A lysine stood out at this binding site, a long, positively charged side chain at the head of a largely hydrophobic strand flanked by helices. The target was an REase AHJR-like domain-containing protein from an unclassified Symploca, possibly a single domain of it.

Target sequence: MTSVTESNSNPQKYHSLLESSVAERYRSIGFNVLVEPSASQIPFDLGGYRPDILATKEPDQNLIIEVKNTAESLSVDRFKSIAAIVNEQPGWKFLLVTGDDSVPIGTDNGILTLEEIKAKLSQATDLIATGASEPAFLYLWSLLEGLLRHHSIEADIPLSRLNQVSLVNHLYSQGELSREQFHIAKNLFPIRNKAVHGYKVSHLEDSTQRLLELVKQLMGEWS

The starting design was a 64-residue minibinder: NVIVEFEDGKAFIFVVDDDGEPHEFLVPEDEVEEILKEYFENGLSPDEFVELLKKNFTQVERFF

Predicted structure:
């Protein structure tokens, strides 16, 4: 497991998930999008810099997009010179997009089924009953992620590869989460980050109960 | 997510607050790194970041 500032063990895979999320957003609003474009696909010289995303919408809404993981150290100075080059091209702009994220990349196609989530929820409930709220919290968080991913597939929303923060943000923006559900999930993110990285988390029992309620509520609404 | 667009010595910072409301600010290009570091390193919520941006920079209405 990575540190809180880099909350996953494979930053390259997390970067790819954020790239995919950004690409899908721009496709949904009418851009033609290339992820990890080759130098020959970019119609001007960027001096060896390879952008993460090329998004075009002729004739004057063309974008060079760099995606930065919030767990990475930010240094914007190098991007200023790239932006200057891009902005001198008529109809082109440079964007820097950052995500606040900590999701380890799942290595493949193992999205949990609702039956698997329900069975694991029973196990989490048993942990709570024994007073083991910290392991229950972590387990419940993984179930929340699984449920969000499962729902995105069933709702035909292409968010299944996003990190948990992006999943929550996008599902809320699409009306799939209530305002209260959104705020509960967002309030629990910092608590999850502390717990995953071995920091002391006081009063975790209350947070665990809130997370359990959220998971149960969404299971009821989305099954 | 926070979106930064650089333009001619300036930047536009786009952020969605905790209520889901979008905000955009005009920020001097050389202040972008410091303001983003304040957001991420101090663990500010989106609402807190919007208030920080409002205190220091001009809010604009380019995105919808």

All structures were modeled, and every effect on binding was an estimate, untested by experiment. The starting design could not be placed reliably on the target. Each step made substitutions in the current lead and was judged against it.

In step 1, the binder with p.Phe40Leu was predicted to outbind the starting design by a wide margin. A well-defined complex emerged, with Leu40, on the binder's first helix, resting against target Ala71. Leucine is smaller and more pliable than phenylalanine, which may have let the helix settle there. This variant became the current lead.

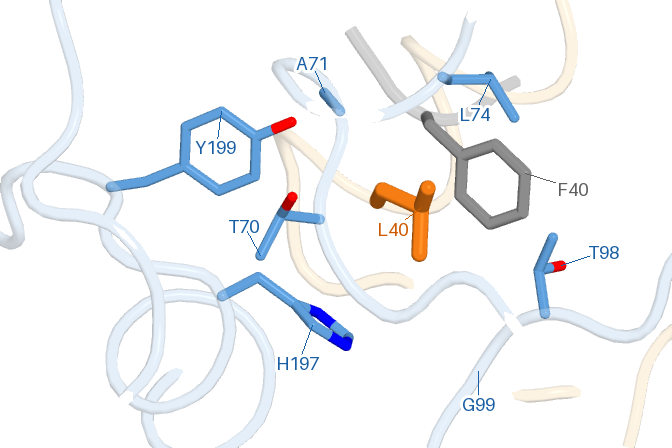
The p.Phe40Leu substitution near target Thr70, Ala71 and Leu74, with the old side chain gray, the new one orange and target residues blue. Here and below, any dashes link polar atoms that lie close in one sampled model; only those that persist from model to model count as bonds in the text.

In step 2, the model suggested that p.Asn1Pro/p.Ile3Ala/p.Glu29Tyr/p.Glu33Ile severely hindered recognition of the target. No dependable complex remained. In the lead, Asn1 had only grazed the target, but Ile3 on the first strand had covered target Leu95. On the helix, Glu29 had leaned on target Lys80, and Glu33 had hydrogen-bonded to the backbone of target Val76. Lost hydrophobic bulk and lost carboxylates were both plausible causes.

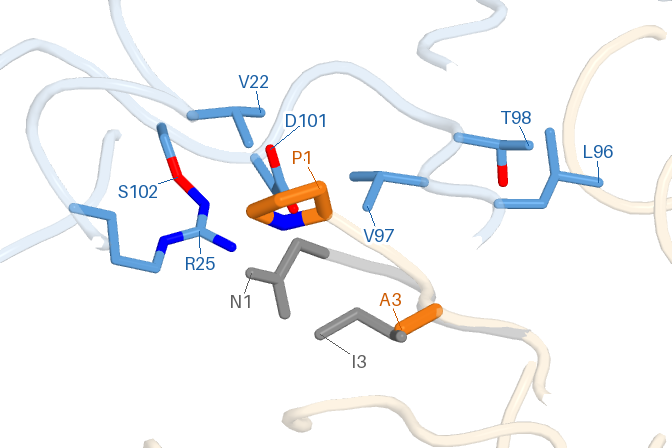
The p.Asn1Pro/p.Ile3Ala substitutions, overlaid on the earlier pose, near target Arg25, Leu96 and Val97.

In step 3, with p.Ile3His/p.Glu5Tyr/p.Phe6Glu/p.Lys37Arg, the modeled binder appeared to bind far less tightly. Its position again became uncertain. Glu5 had formed a salt bridge with the strand's lysine, target Lys93, while Phe6 had nestled among target Val76, Lys80, Ala83, Phe94 and Leu96. Ile3 and Lys37 had met target Leu95 and Ala71, respectively. A carboxylate seemed ill suited to Phe6's mostly nonpolar pocket, though no substitution could be blamed individually.

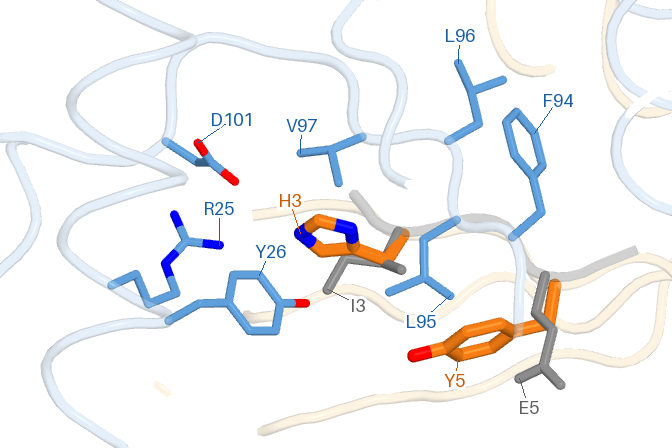
The p.Ile3His/p.Glu5Tyr substitutions, overlaid on the earlier pose, near target Tyr26, Phe94 and Leu95.

In step 4, when p.Glu5Asp was introduced, the predicted verdict was severe impairment. The model could no longer settle on a binding mode. Aspartate kept the charge but was one methylene shorter, suggesting that glutamate's length helped it lie across target Leu95 while pairing with Lys93.

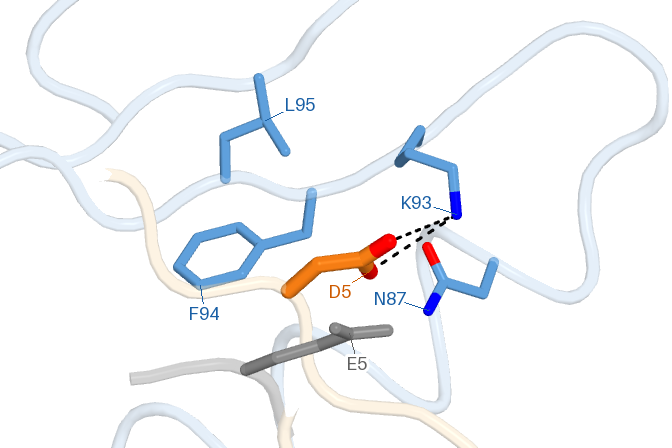
The p.Glu5Asp substitution beside target Lys93, Phe94 and Leu95.

In step 5, the binder with p.Glu5Arg/p.Glu29Ile was predicted to underperform the current lead. It sat differently on the target. Arg5 still touched target Leu95 but, being positive itself, could not pair with Lys93. Ile29 preserved the contact with target Lys80. Charge reversal was a likely cost, although it was not tested alone.

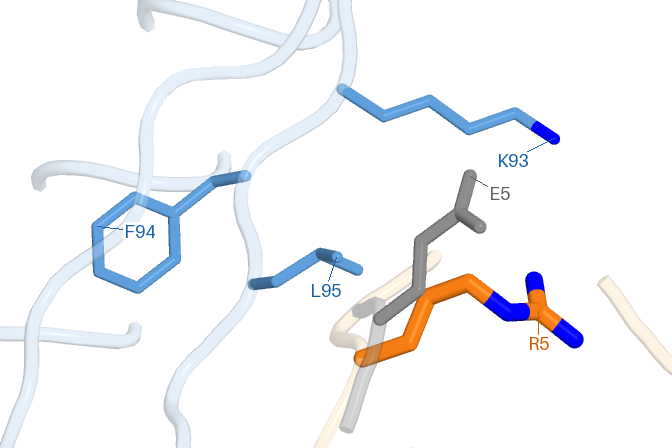
The p.Glu5Arg substitution beside target Lys93 and Leu95.

In step 6, the model suggested that p.Asn1Met/p.Asp19Ser/p.Glu29Asp/p.Glu38Arg enhanced recognition. Where Asn1 had made glancing contacts, the flexible, nonpolar Met1 lay against target Arg25 and Val97. Asp29 added a salt bridge to target Lys80, and as the binder shifted, its Phe6 reached target Phe79. Ser19 only brushed target Asn193, and position 38 remained without a lasting contact. Met1 and Asp29 offered the readiest explanations, but neither was isolated. All four substitutions were carried forward.

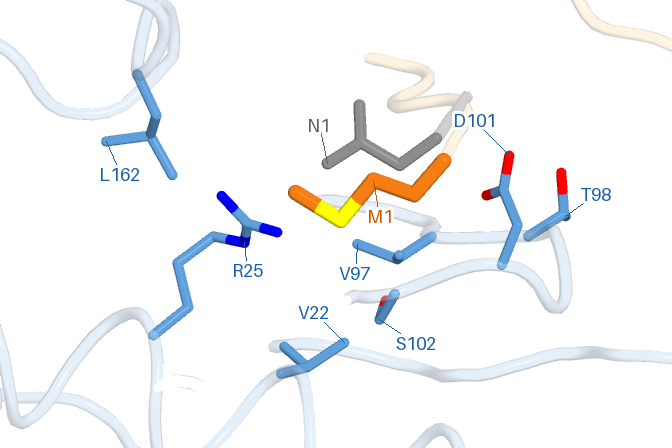
The p.Asn1Met substitution near target Val22, Arg25 and Val97, with the old binder overlaid on the new pose.

In step 7, with p.Glu33Lys, the binder appeared in the model to bind less tightly. Lys33 still touched target Val76 but lost the hydrogen bond to its backbone. Val76 lay at the start of a helix, where free backbone amides often welcome a carboxylate, and lysine could not accept such a bond. Binder Leu40 also parted from target Leu74, and binder Glu41 approached the similarly charged target Glu72.

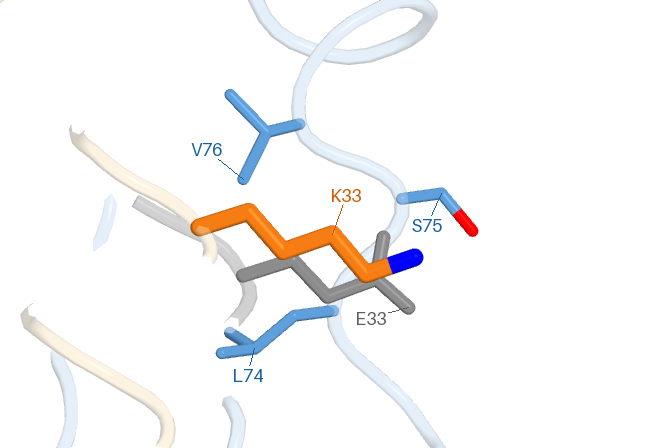
The p.Glu33Lys substitution beside target Leu74, Ser75 and Val76.

In step 8, when p.Arg62Lys was introduced, the computed verdict was essentially no change. Arg62, in a loop, had scarcely reached target Arg161, and Lys62 found no regular partner. The binder moved, but this peripheral exchange of positive residues seemed to matter little. The lead kept its arginine.

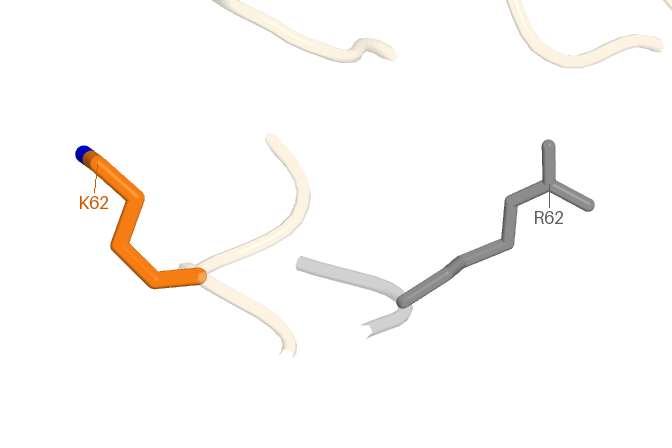
The p.Arg62Lys substitution, with the old binder overlaid on the new pose and no target residue near enough to draw.

In step 9, the binder with p.Phe14Trp/p.Glu24Ser was predicted to outbind the current lead substantially. On the second strand, Phe14 had met target Arg161, whereas Trp14 lay against target Arg25. A broad indole ring is generally a good partner for arginine. In the altered pose, binder Met1 gained target Val22, Ile3 gained Val97 and Lys37 gained Leu74, although Val4 lost its packing against Leu96. Position 24 had no persistent contact before or after, so tryptophan was the likelier contributor, without being proven so. Both substitutions entered the lead.

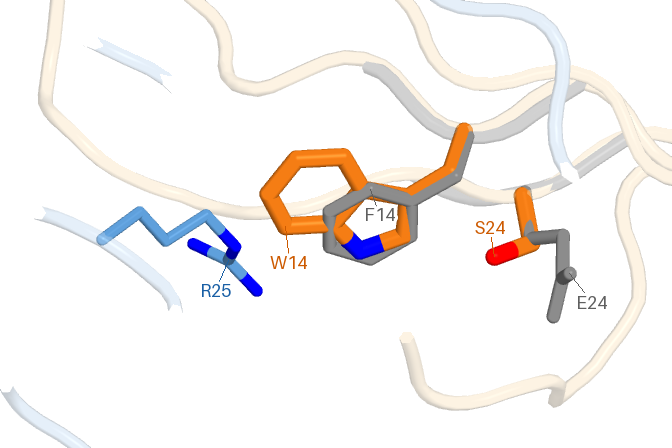
The p.Phe14Trp/p.Glu24Ser substitutions with target Arg25, the old binder overlaid on the new pose.

In step 10, the model suggested that p.Glu5Asp/p.Asp18Lys hindered recognition. This time Asp5 retained both the salt bridge to target Lys93 and the contact with Leu95, so aspartate could reach in this background. Lys18 gave up the faint loop contacts of Asp18 with target Gln164, Val165 and Asn193, while binder Val4 regained target Leu96. These small differences did not clearly explain the decline.

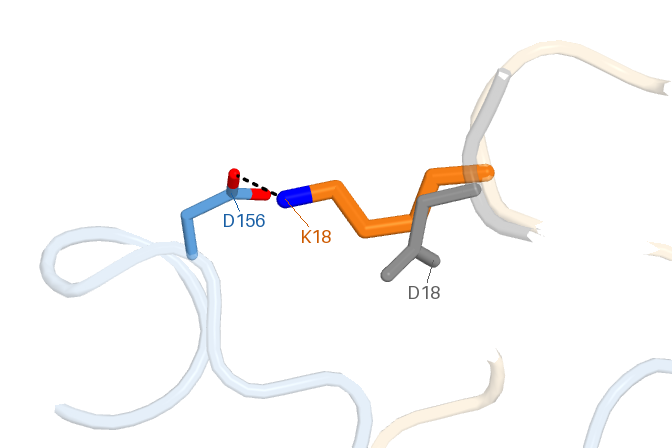
The p.Asp18Lys substitution near target Asp156, with the old binder overlaid on the new pose.

In step 11, with p.Glu5His/p.Phe6Asp, the modeled binder appeared to bind much less tightly. No credible arrangement was found. The pair removed the negative partner of target Lys93 and replaced the ring lying among target Val76, Lys80, Ala83 and Leu96 with a small charged group. As in step 3, the roles of positions 5 and 6 could not be separated.

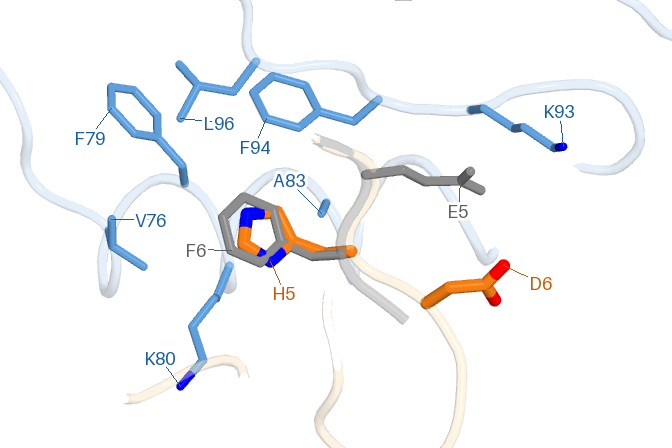
The p.Glu5His/p.Phe6Asp substitutions, overlaid on the earlier pose, near target Val76, Lys80, Lys93 and Leu96.

In step 12, when p.Met1His/p.Leu44Gln was introduced, the predicted verdict was impairment. His1 kept target Val97 but lost Val22 and Arg25, perhaps because a rigid, polar ring could not span them as methionine had. Binder Tyr39 also left target Gly99. Position 44 stayed out of steady contact, though an indirect effect remained possible.

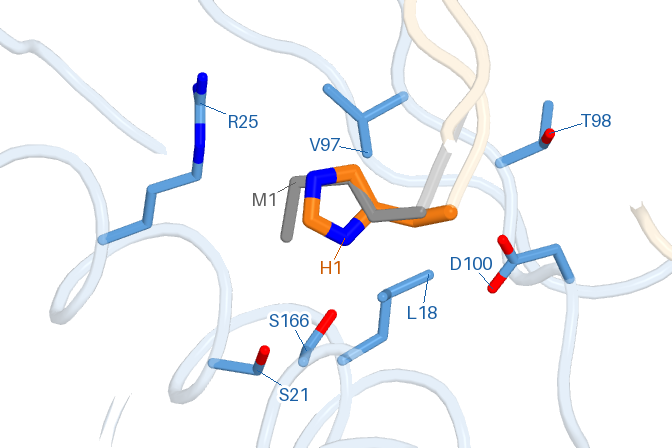
The p.Met1His substitution near target Ser21, Arg25 and Val97.

In step 13, the binder with p.Leu36Trp/p.Phe64Trp was predicted to underperform the current lead badly. Trp36 kept target Leu74 and added Thr98, while Trp64 kept target Leu95 but lost the backbone hydrogen bond to Arg25. The binder shifted, separating its Met1, Val2 and Phe6 from target Val22, Thr98 and Ala83, respectively. The added bulk at one or both positions may have displaced the first strand.

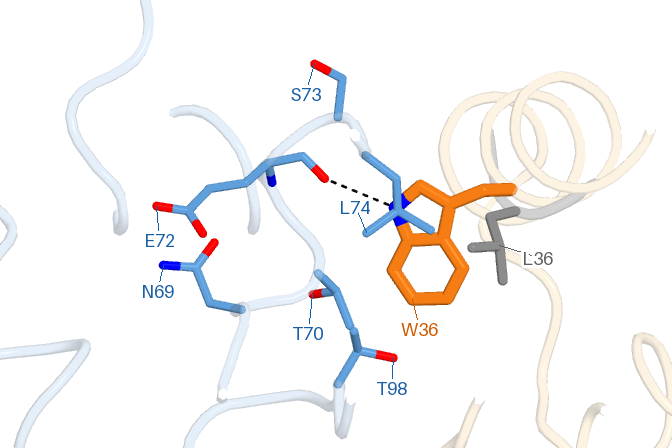
The p.Leu36Trp substitution near target Thr70, Leu74 and Thr98, with the old binder overlaid on the new pose.

In step 14, the model suggested that p.Ile3Leu hindered recognition. Ile3 had bridged target Leu95 and Val97, whereas Leu3 reached only Val97. Because the two residues are isomers, shape was the probable cause: isoleucine branches nearer the backbone, which also suits a strand.

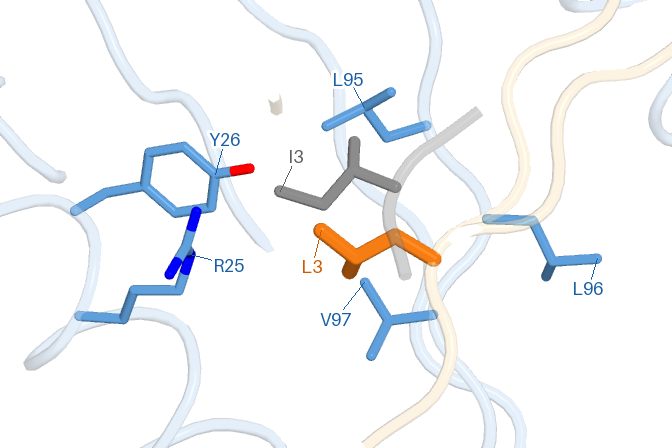
The p.Ile3Leu substitution beside target Leu95 and Val97.

In step 15, with p.Glu5Phe/p.Asp29Tyr, the binder appeared in the model to bind far less tightly. Phe5 touched target Lys93 and Leu95, and Tyr29 touched target Lys80, but both salt bridges vanished. As the binder moved, its Val4 gained target Leu96, while Met1 lost Val22, Ile3 lost Val97 and Phe6 lost Leu96. Aromatic contact apparently could not replace the paired charges.

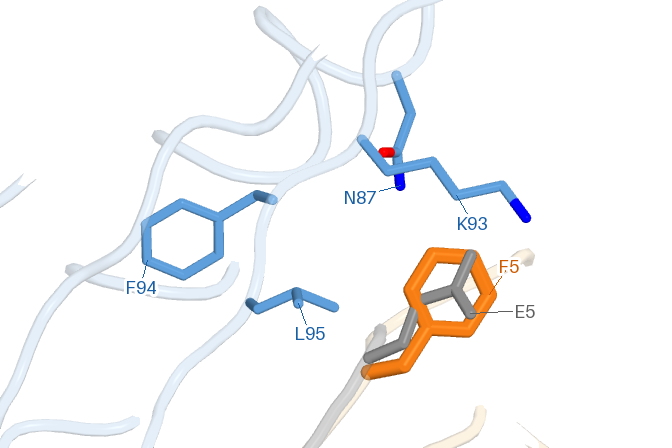
The p.Glu5Phe substitution beside target Lys93 and Leu95.

The best design overall was that of step 9, which combined p.Asn1Met/p.Phe14Trp/p.Asp19Ser/p.Glu24Ser/p.Glu29Asp/p.Glu38Arg/p.Phe40Leu. It was predicted to bind far better than the starting design, with a confidently modeled interface.

Final sequence: MVIVEFEDGKAFIWVVDDSGEPHSFLVPDDEVEEILKRYLENGLSPDEFVELLKKNFTQVERFF

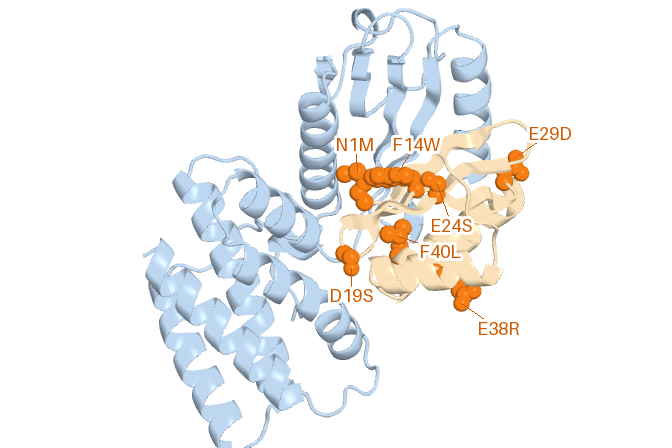
The final complex, with the target pale blue, the binder pale orange and side chains differing from the start as orange spheres.

The predictions favored a binder whose first strand paired with the target's, through backbone hydrogen bonds from binder Val2 to target Thr98 and from Val4 to Leu96. Along that stretch they favored a flexible nonpolar Met1, a branched Ile3 across target Leu95 and Val97, a full-length Glu5 for target Lys93, and an aromatic Phe6 between the target's strand and helix. Binder Trp14 and Phe64 engaged target Arg25. On the binder's helix, the preference was for carboxylates at 29 and 33, facing target Lys80 and the Val76 backbone, and for leucine-sized residues at 36 and 40, against target Leu74 and Ala71.

The models disfavored lysine at 33, leucine at 3, phenylalanine at 40 and every tested replacement of Glu5, although most of those replacements came with other substitutions. With the same caveat, they argued against histidine at 1, acidic residues at 6 and tryptophans at 36 and 64.